Mutating a minibinder against a bacterial Holliday junction resolvase

Our target was a bacterial Holliday junction resolvase, an enzyme that cuts four-way DNA junctions. The site was one face of a helix, together with a nearby strand and loop.

The target sequence, possibly a single domain of the protein: MVRAFTVPGEPKGKGRPRFNPMNPAAHPRTPEATLVYENLIGWEYRRQCKGGFPEKVPVRMQIKAYYTIPASASKKRKQMMANGEERPTKKPDIDNVVKVYADALNHLAYHDDSQVVSITCEKYYSEEPRVEVILSDTEEEL

The starting minibinder, 66 residues long: EFRFILNLSKEDFEDLKEMVKFIKEQYPGESPEELAGLIASIISESYKLSSKEKKELYELLIEILQ

Modelled complex:
Amino acid sequence: MVRAFTVPGEPKGKGRPRFNPMNPAAHPRTPEATLVYENLIGWEYRRQCKGGFPEKVPVRMQIKAYYTIPASASKKRKQMMANGEERPTKKPDIDNVVKVYADALNHLAYHDDSQVVSITCEKYYSEEPRVEVILSDTEEEL
Amino acid sequence: EFRFILNLSKEDFEDLKEMVKFIKEQYPGESPEELAGLIASIISESYKLSSKEKKELYELLIEILQ
């Protein structure tokens, strides 16, 4: 069984509250924004996919995160970014993108995140920033 | 109407409204204005909404959250 969906916009990652003792007025913005983004992921999943994987079924997850090509980049550099010759080395970090997507799909695409036995995540640049997600069971599909 | 901005079916739009109410339940101490602002910012960023579209979304969110 294969379920695939796309979340539009710049990839976001699981945030952790950061407190700077030298600037206590800095609010931790990421826990609340993270919850909203997780719910947006879930909403996109529900409208693009039907149902989820049964309990105890092993699930494989593939994530492709497409980051915004900077408007200030040269035309040649934009072309190298769009064709995958240059990959993003900026935040959010790949592990945080994985975390927010895995958490958002818990109790939605699968009953328990312990069912996820394989995760791949790749960073790309694109003229259309987005996150593409593919879920499959461990059965041989081909 | 905001539904047309995202080209949503009636079903998808109702599910979006249910999502917003679910978020409110997670933040019972937040004012509707603060929560609507946060949700509007996240959605407008993801879907590249104009300033006018973001304002329309914010007003809709205020109605849902009250």
């Amino acid at each position: 069984m294969v379920r695939a969906f796309t979340v539009p916009g710049e990839p976001k990652g699981k945030g952790r509250p950061r407190f700077n003792p030298m600037n206590p007025a800095a609010h931790p913005r990421t826990p609340e924004a993270t919850l909203v983004y997780e719910n947006l992921i879930g909403w996109e999943y529900r409208r693009q996919c039907k149902g989820g994987f049964p309990e105890k079924v092993p699930v494989r997850m593939q994530i492709k995160a497409y980051y915004t090509i900077p408007a200030s980049a040269s035309k040649k550099r934009k072309q190298m970014m769009a064709n995958g010759e240059e990959r993003p080395t900026k935040k959010p970090d790949i592990d945080n993108v994985v975390k927010v997507y895995a958490d958002a799909l818990n109790h939605l695409a699968y009953h328990d995140d312990s069912q996820v036995v394989s995760i791949t995540c790749e960073k790309y640049y694109s003229e259309e920033p987005r996150v593409e997600v593919i879920l499959s069971d461990t059965e041989e599909e081909l | 109407e905001f539904r047309f901005i995202l080209n949503l079916s009636k079903e998808d739009f109702e599910d979006l409204k249910e999502m917003v109410k679910f978020i409110k339940e997670q933040y019972p101490g937040e004012s509707p204005e603060e929560l609507a602002g946060l949700i509007a910012s996240i959605i407008s960023e993801s879907y590249k909404l104009s300033s006018k579209e973001k304002k329309e979304l914010y007003e809709l969110l205020i109605e849902i959250l009250q």

The binder met this site mainly through its second and third helices. Each candidate was made from the best design so far, the incumbent, and compared with it. However plausible, all the structures and binding effects here were computed, not measured.

1. Given L16N and E30D, the first candidate was expected to bind far less well than the incumbent. The binder's Leu16, in helix 2, had rested against the target's Trp43, while Glu30, in a loop, sat near the like charge of the target's Glu32. Afterwards, the binder could not be placed reliably. Losing a hydrophobic contact was a plausible cause, but the two mutations could not be separated.

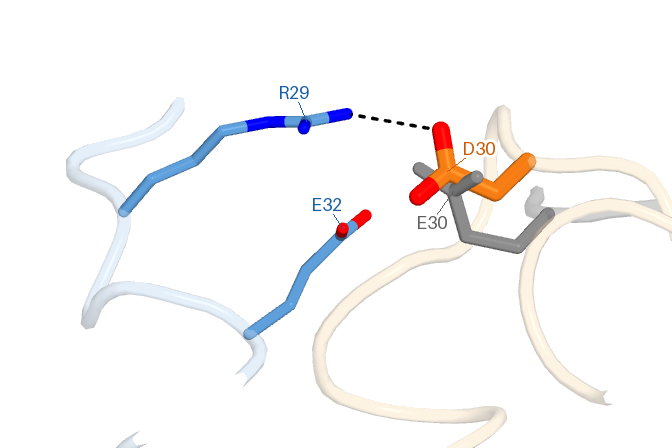
E30D near the target's Arg29 and Glu32, with the old side chain in gray, the new one in orange and target residues in blue. In every panel, a dashed line is a polar contact in that particular model; the description keeps to bonds found in a majority of the models.

2. When E45H was applied, predicted binding dropped sharply. Glu45, in the binder's helix 3, had formed a salt bridge with the target's Lys12. Histidine merely leaned on that lysine, and the binder's Tyr47 lost contact with the target's Leu40. This suggested that the negative charge mattered.

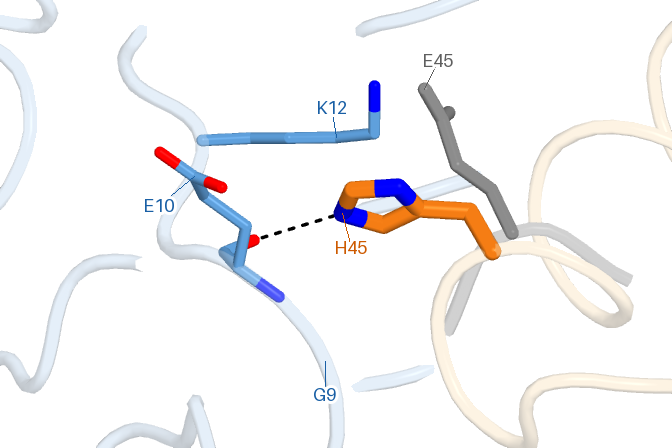
E45H beside the target's Gly9, Glu10 and Lys12.

3. L16Q on the binder: predicted binding far below the incumbent's. This time position 16 changed alone, and no dependable bound arrangement emerged. A polar amide was probably a poor substitute for leucine against the broad ring of the target's Trp43.

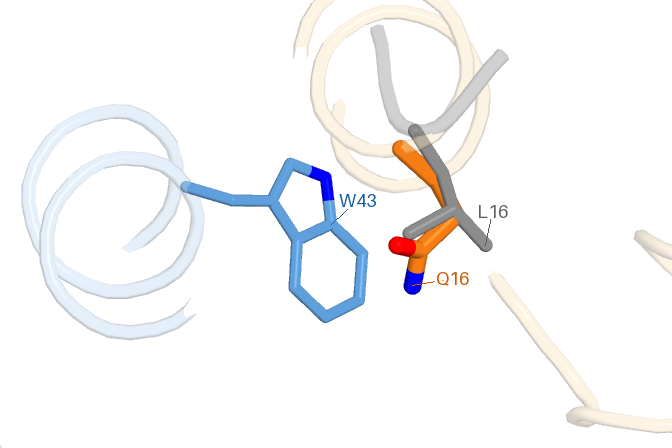
L16Q near the target's Trp43, with the candidate laid onto the earlier design's pose.

4. With L8V and D12H, the candidate was expected to fall well short of the incumbent. In the binder's loop, Val8 kept leucine's contact with the target's Trp43 and also reached Arg47. In helix 2, His12 retained a backbone hydrogen bond to Trp43 and still lay against Arg47, but Asp12's salt bridge to that arginine was gone. So was the bridge from the binder's Asp15 to the target's Arg46. Lost charge pairing may have been the cost, though neither mutation was isolated.

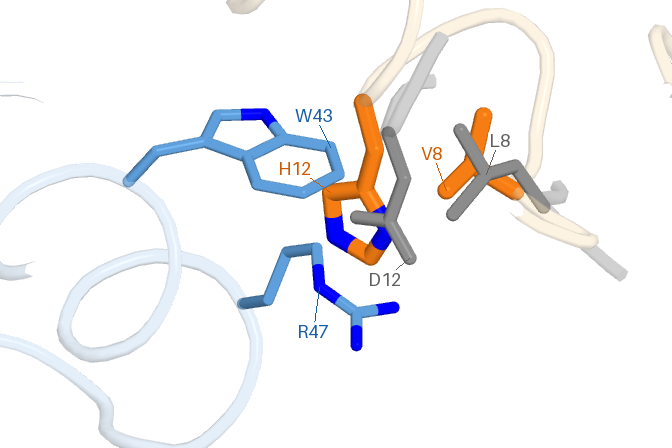
D12H and L8V with the target's Trp43 and Arg47.

5. When L8I was applied, modelled binding went down. Isoleucine touched the target's Trp43, as leucine had, so the contacts did not explain the decline.

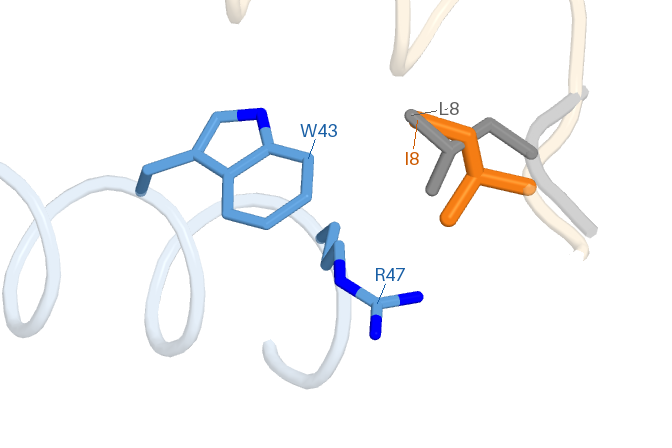
L8I beside the target's Trp43 and Arg47.

6. L38I on the binder: computed binding down steeply against the incumbent. Leu38, in helix 3, had nestled against the target's Glu32, Ala33 and Val36. With isoleucine, the binder's position became uncertain. These side chains are similarly greasy, so branching closer to the backbone may have spoiled the fit or strained the helix.

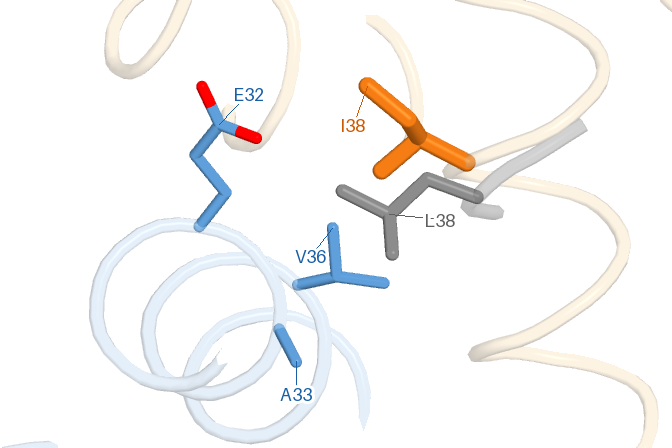
L38I near the target's Glu32, Ala33 and Val36, with the candidate overlaid on the earlier design's pose.

7. Given D12Y, the candidate was expected to trail the incumbent by a wide margin. The binder's Asp12 had paired with the target's Arg47 and made a backbone hydrogen bond to Trp43, whereas tyrosine yielded no trustworthy complex. As with histidine, a bulkier ring had replaced a small acid, and either size or charge could have mattered.

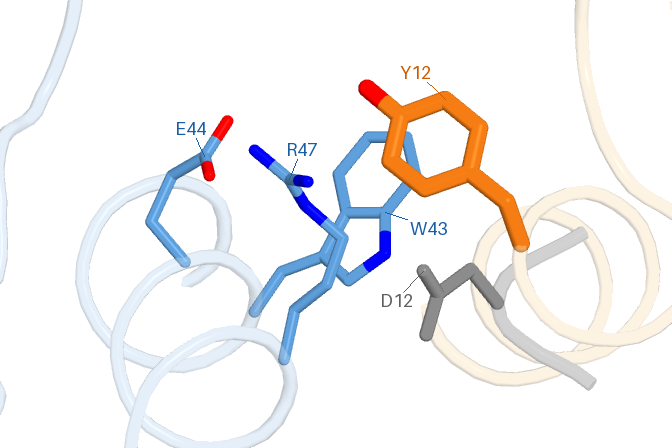
D12Y with the target's Trp43, Glu44 and Arg47.

8. Once D15W and I42M were applied, predicted binding fell. In helix 2, Trp15 stayed against the target's Trp43 and reached Leu40, but gave up aspartate's salt bridge to Arg46. In helix 3, Met42 kept isoleucine's contacts with the target's Ala33, Val36 and Tyr37 and added Lys12. The binder's Gln26 also gained a backbone hydrogen bond to the target's Arg29. The additions perhaps failed to repay the lost bridge, although either mutation could have been responsible.

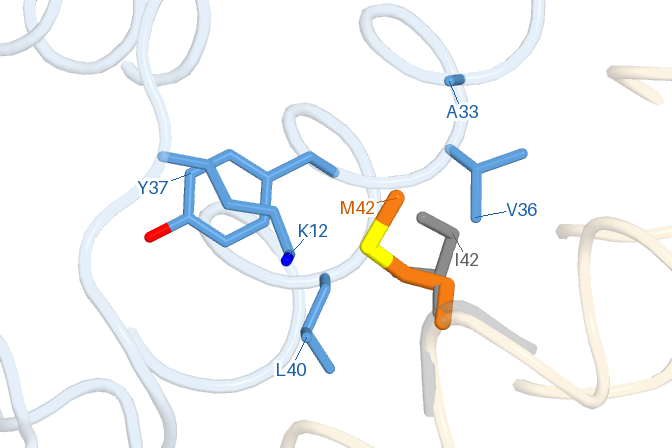
I42M among the target's Lys12, Ala33, Val36, Tyr37 and Leu40.

9. D15N and L16D on the binder: predicted binding much lower than the incumbent's. Both original residues had lain against the target's Trp43, with Asp15 also pairing with Arg46, and the candidate found no convincing placement. Despite the accompanying mutation, this fitted the idea that polar side chains were unwelcome at position 16.

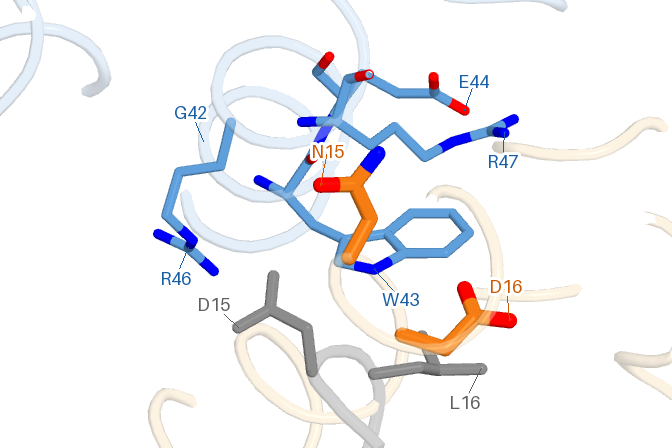
D15N and L16D near the target's Trp43, Arg46 and Arg47, with the candidate laid onto the earlier design's pose.

10. Given F22Y and S46V, the candidate was expected to bind less well than the incumbent. In helix 2, Tyr22 settled against the target's Asn39, which phenylalanine had only grazed. In helix 3, Val46 kept serine's backbone hydrogen bond with the target's Gly9 and added packing against Pro8, Tyr37 and Leu40. The binder's Ile43 and Glu45 gained packing with the target's Leu40 and Lys12 respectively, while its Ile42 left the target's Ala33. These mostly richer contacts offered no clear reason for the decline.

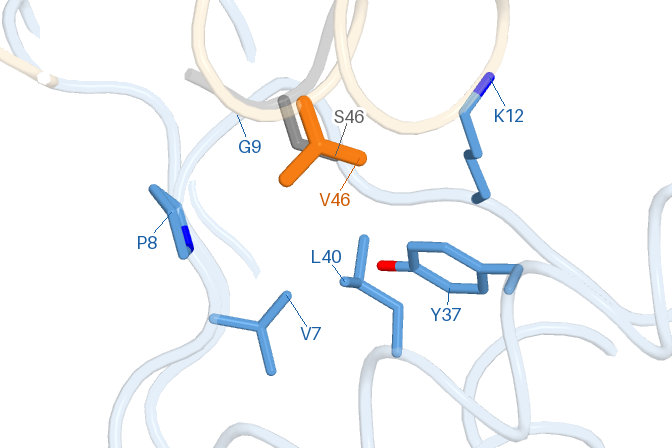
S46V among the target's Pro8, Gly9, Tyr37 and Leu40.

11. When P32V was applied, predicted binding went up, and this candidate became the incumbent. Neither proline nor valine at this position in the binder's helix 3 made lasting contact with the target. Any benefit was presumably indirect, perhaps because removing proline's backbone constraint let the helix settle differently.

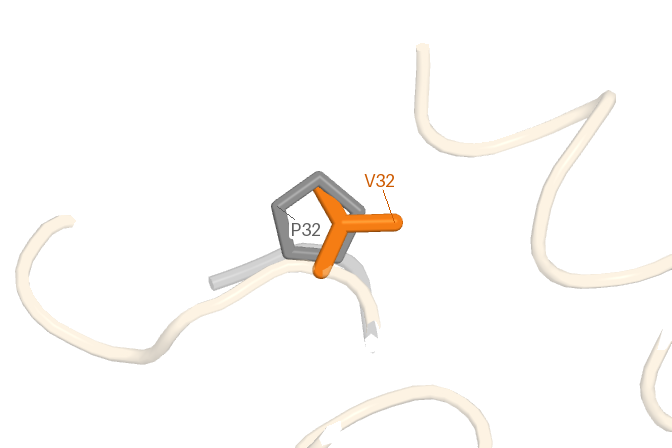
P32V on the binder, with no target residue close enough to be drawn.

12. S46F and Y47N on the binder: modelled binding far below the new incumbent's. Ser46 had hydrogen-bonded to the target's backbone at Pro8 and Gly9, while Tyr47 had covered Pro8 and Leu40 and hydrogen-bonded to Glu44. The binder now sat differently, with Phe46 against the target's Arg29, Thr30, Pro31 and Leu35, and Asn47 engaging Arg29. Added bulk at 46, the missing ring at 47, or both may have dislodged it.

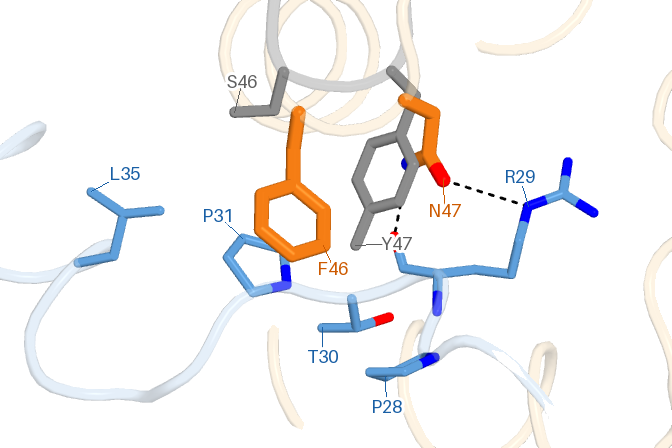
S46F and Y47N near the target's Arg29, Thr30, Pro31 and Leu35, with the old binder laid onto the new pose.

13. Given L8M, the candidate was expected to roughly equal the incumbent, and it was not kept. Methionine preserved the contact with the target's Trp43, and the binder's Leu6 and Asn7 gained backbone hydrogen bonds to the target's Arg47. Like leucine, and unlike valine or isoleucine, methionine has no branch next to the backbone, which may be why it was tolerated.

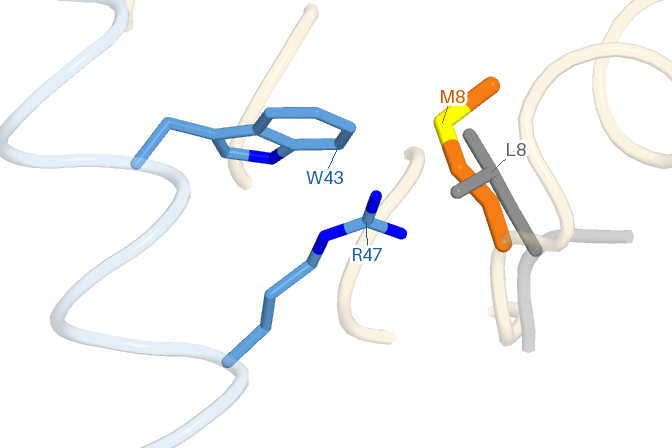
L8M beside the target's Trp43 and Arg47.

14. With E45N applied, computed binding fell a long way. The salt bridge to the target's Lys12 vanished, and asparagine only brushed Gly9, Glu10 and Lys12. The binder's Ser46 gained packing on the target's Pro8, and its Tyr47 gained a hydrogen bond to Arg47 but left Leu40. Its Phe22 also parted from the target's Asn39. As with histidine, the missing charge seemed the likeliest cause.

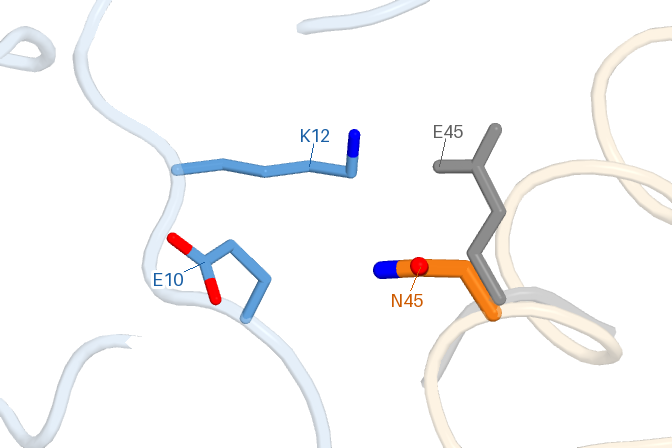
E45N near the target's Glu10 and Lys12.

15. Y27F on the binder: predicted binding up, and the mutation was carried forward with P32V. In the loop between helices 2 and 3, phenylalanine kept tyrosine's contacts with the target's Glu32 and Leu35 but lost its hydrogen bonding to the backbone of Thr30 and Pro31. Possibly that bonding had not repaid the cost of taking the hydroxyl out of water.

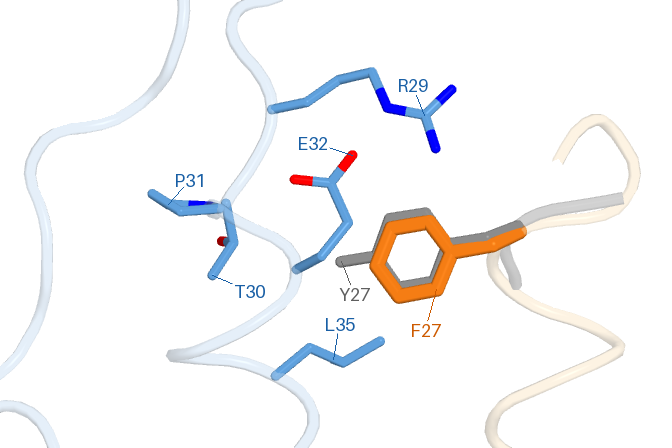
Y27F with the target's Thr30, Pro31, Glu32 and Leu35.

16. Given L16F and S46V, the candidate was expected to surpass the incumbent, and both mutations were kept. Phe16 took over leucine's contact with the target's Trp43, offering an aromatic surface. Val46 exchanged serine's backbone hydrogen bond with the target's Gly9 for packing against Pro8, Tyr37 and Leu40, and the binder's Ile43 also reached Leu40. Better hydrophobic coverage was a reasonable explanation, but S46V had also appeared in the losing candidate 10, and neither mutation was tested alone.

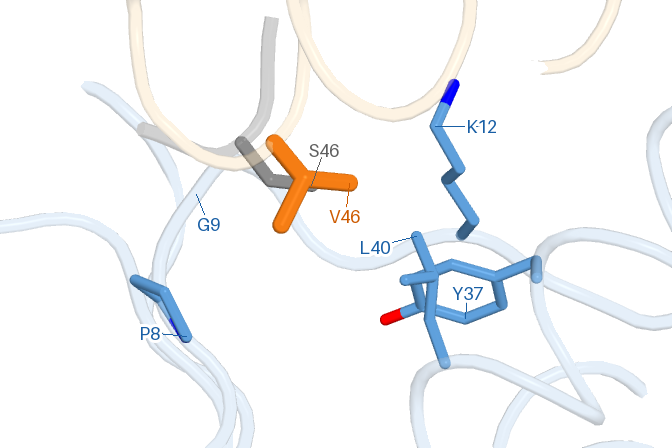
S46V beside the target's Pro8, Gly9, Tyr37 and Leu40.

17. When E45D was applied, predicted binding stayed about level, and the incumbent remained. The shorter aspartate still formed the salt bridge with the target's Lys12. Set beside histidine and asparagine, it suggested that charge mattered more than length here.

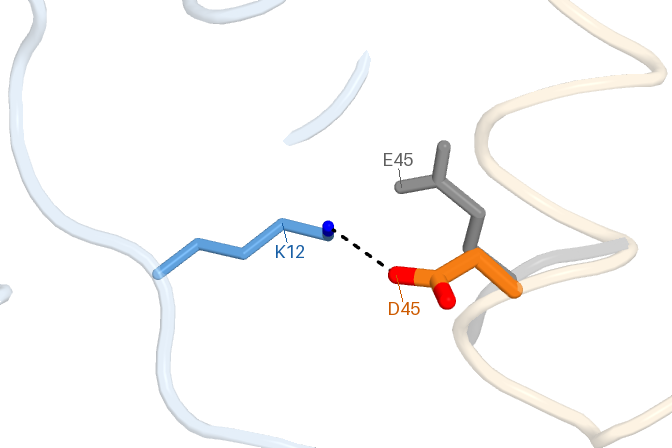
E45D next to the target's Lys12.

18. I42H on the binder: modelled binding down against the incumbent. Histidine touched the target's Ala33 and Val36, just as isoleucine had, so the contacts alone gave no explanation. A polar ring may simply have suited that nonpolar patch less well.

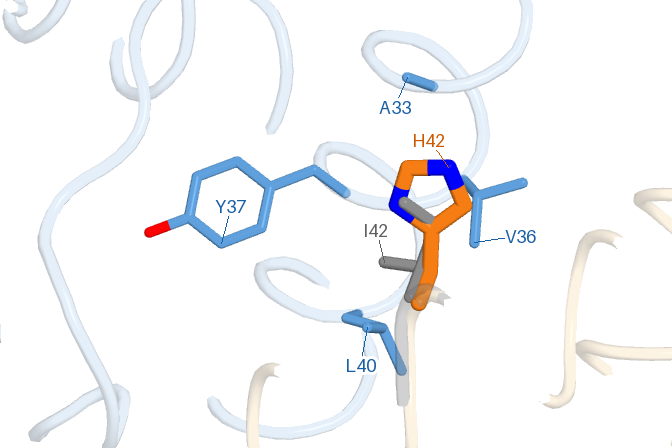
I42H among the target's Ala33, Val36, Tyr37 and Leu40.

The best design overall was candidate 16, carrying L16F, Y27F, P32V and S46V. It was predicted to bind far better than the starting design, and its interface was modelled with confidence.

Its sequence: EFRFILNLSKEDFEDFKEMVKFIKEQFPGESVEELAGLIASIISEVYKLSSKEKKELYELLIEILQ

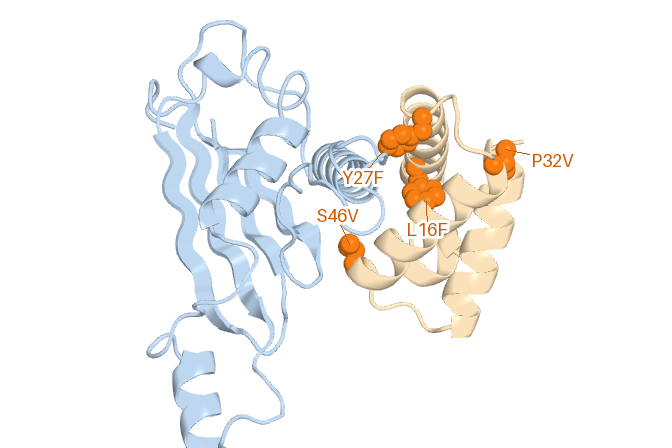
The whole final complex, with the target in pale blue, the binder in pale orange and the side chains that differ from the start as orange spheres.

So what did this target want from a binder? The predictions favored hydrophobic cover along its helix. The target's Trp43 was met by leucine or methionine at binder position 8, by Phe16 and by Met19. The binder's Ile23, Leu38, Ile39 and Ile42 gathered around the target's Val36, and phenylalanine was preferred to tyrosine at 27, against the target's Leu35. The binder's Ile43, Val46 and Tyr47 covered the patch around the target's Leu40 and Pro8. Away from the interface, valine was favored over proline at 32.

The predictions also favored acids facing the target's basic residues, most clearly glutamate or aspartate at 45 opposite Lys12, and less conclusively aspartates at 12 and 15 near Arg47 and Arg46. They argued against removing those charges, against polar side chains at 16, against histidine at 42, and against isoleucine at 8 or 38. They also disfavored combining a bulky ring at 46 with the loss of the binder's Tyr47.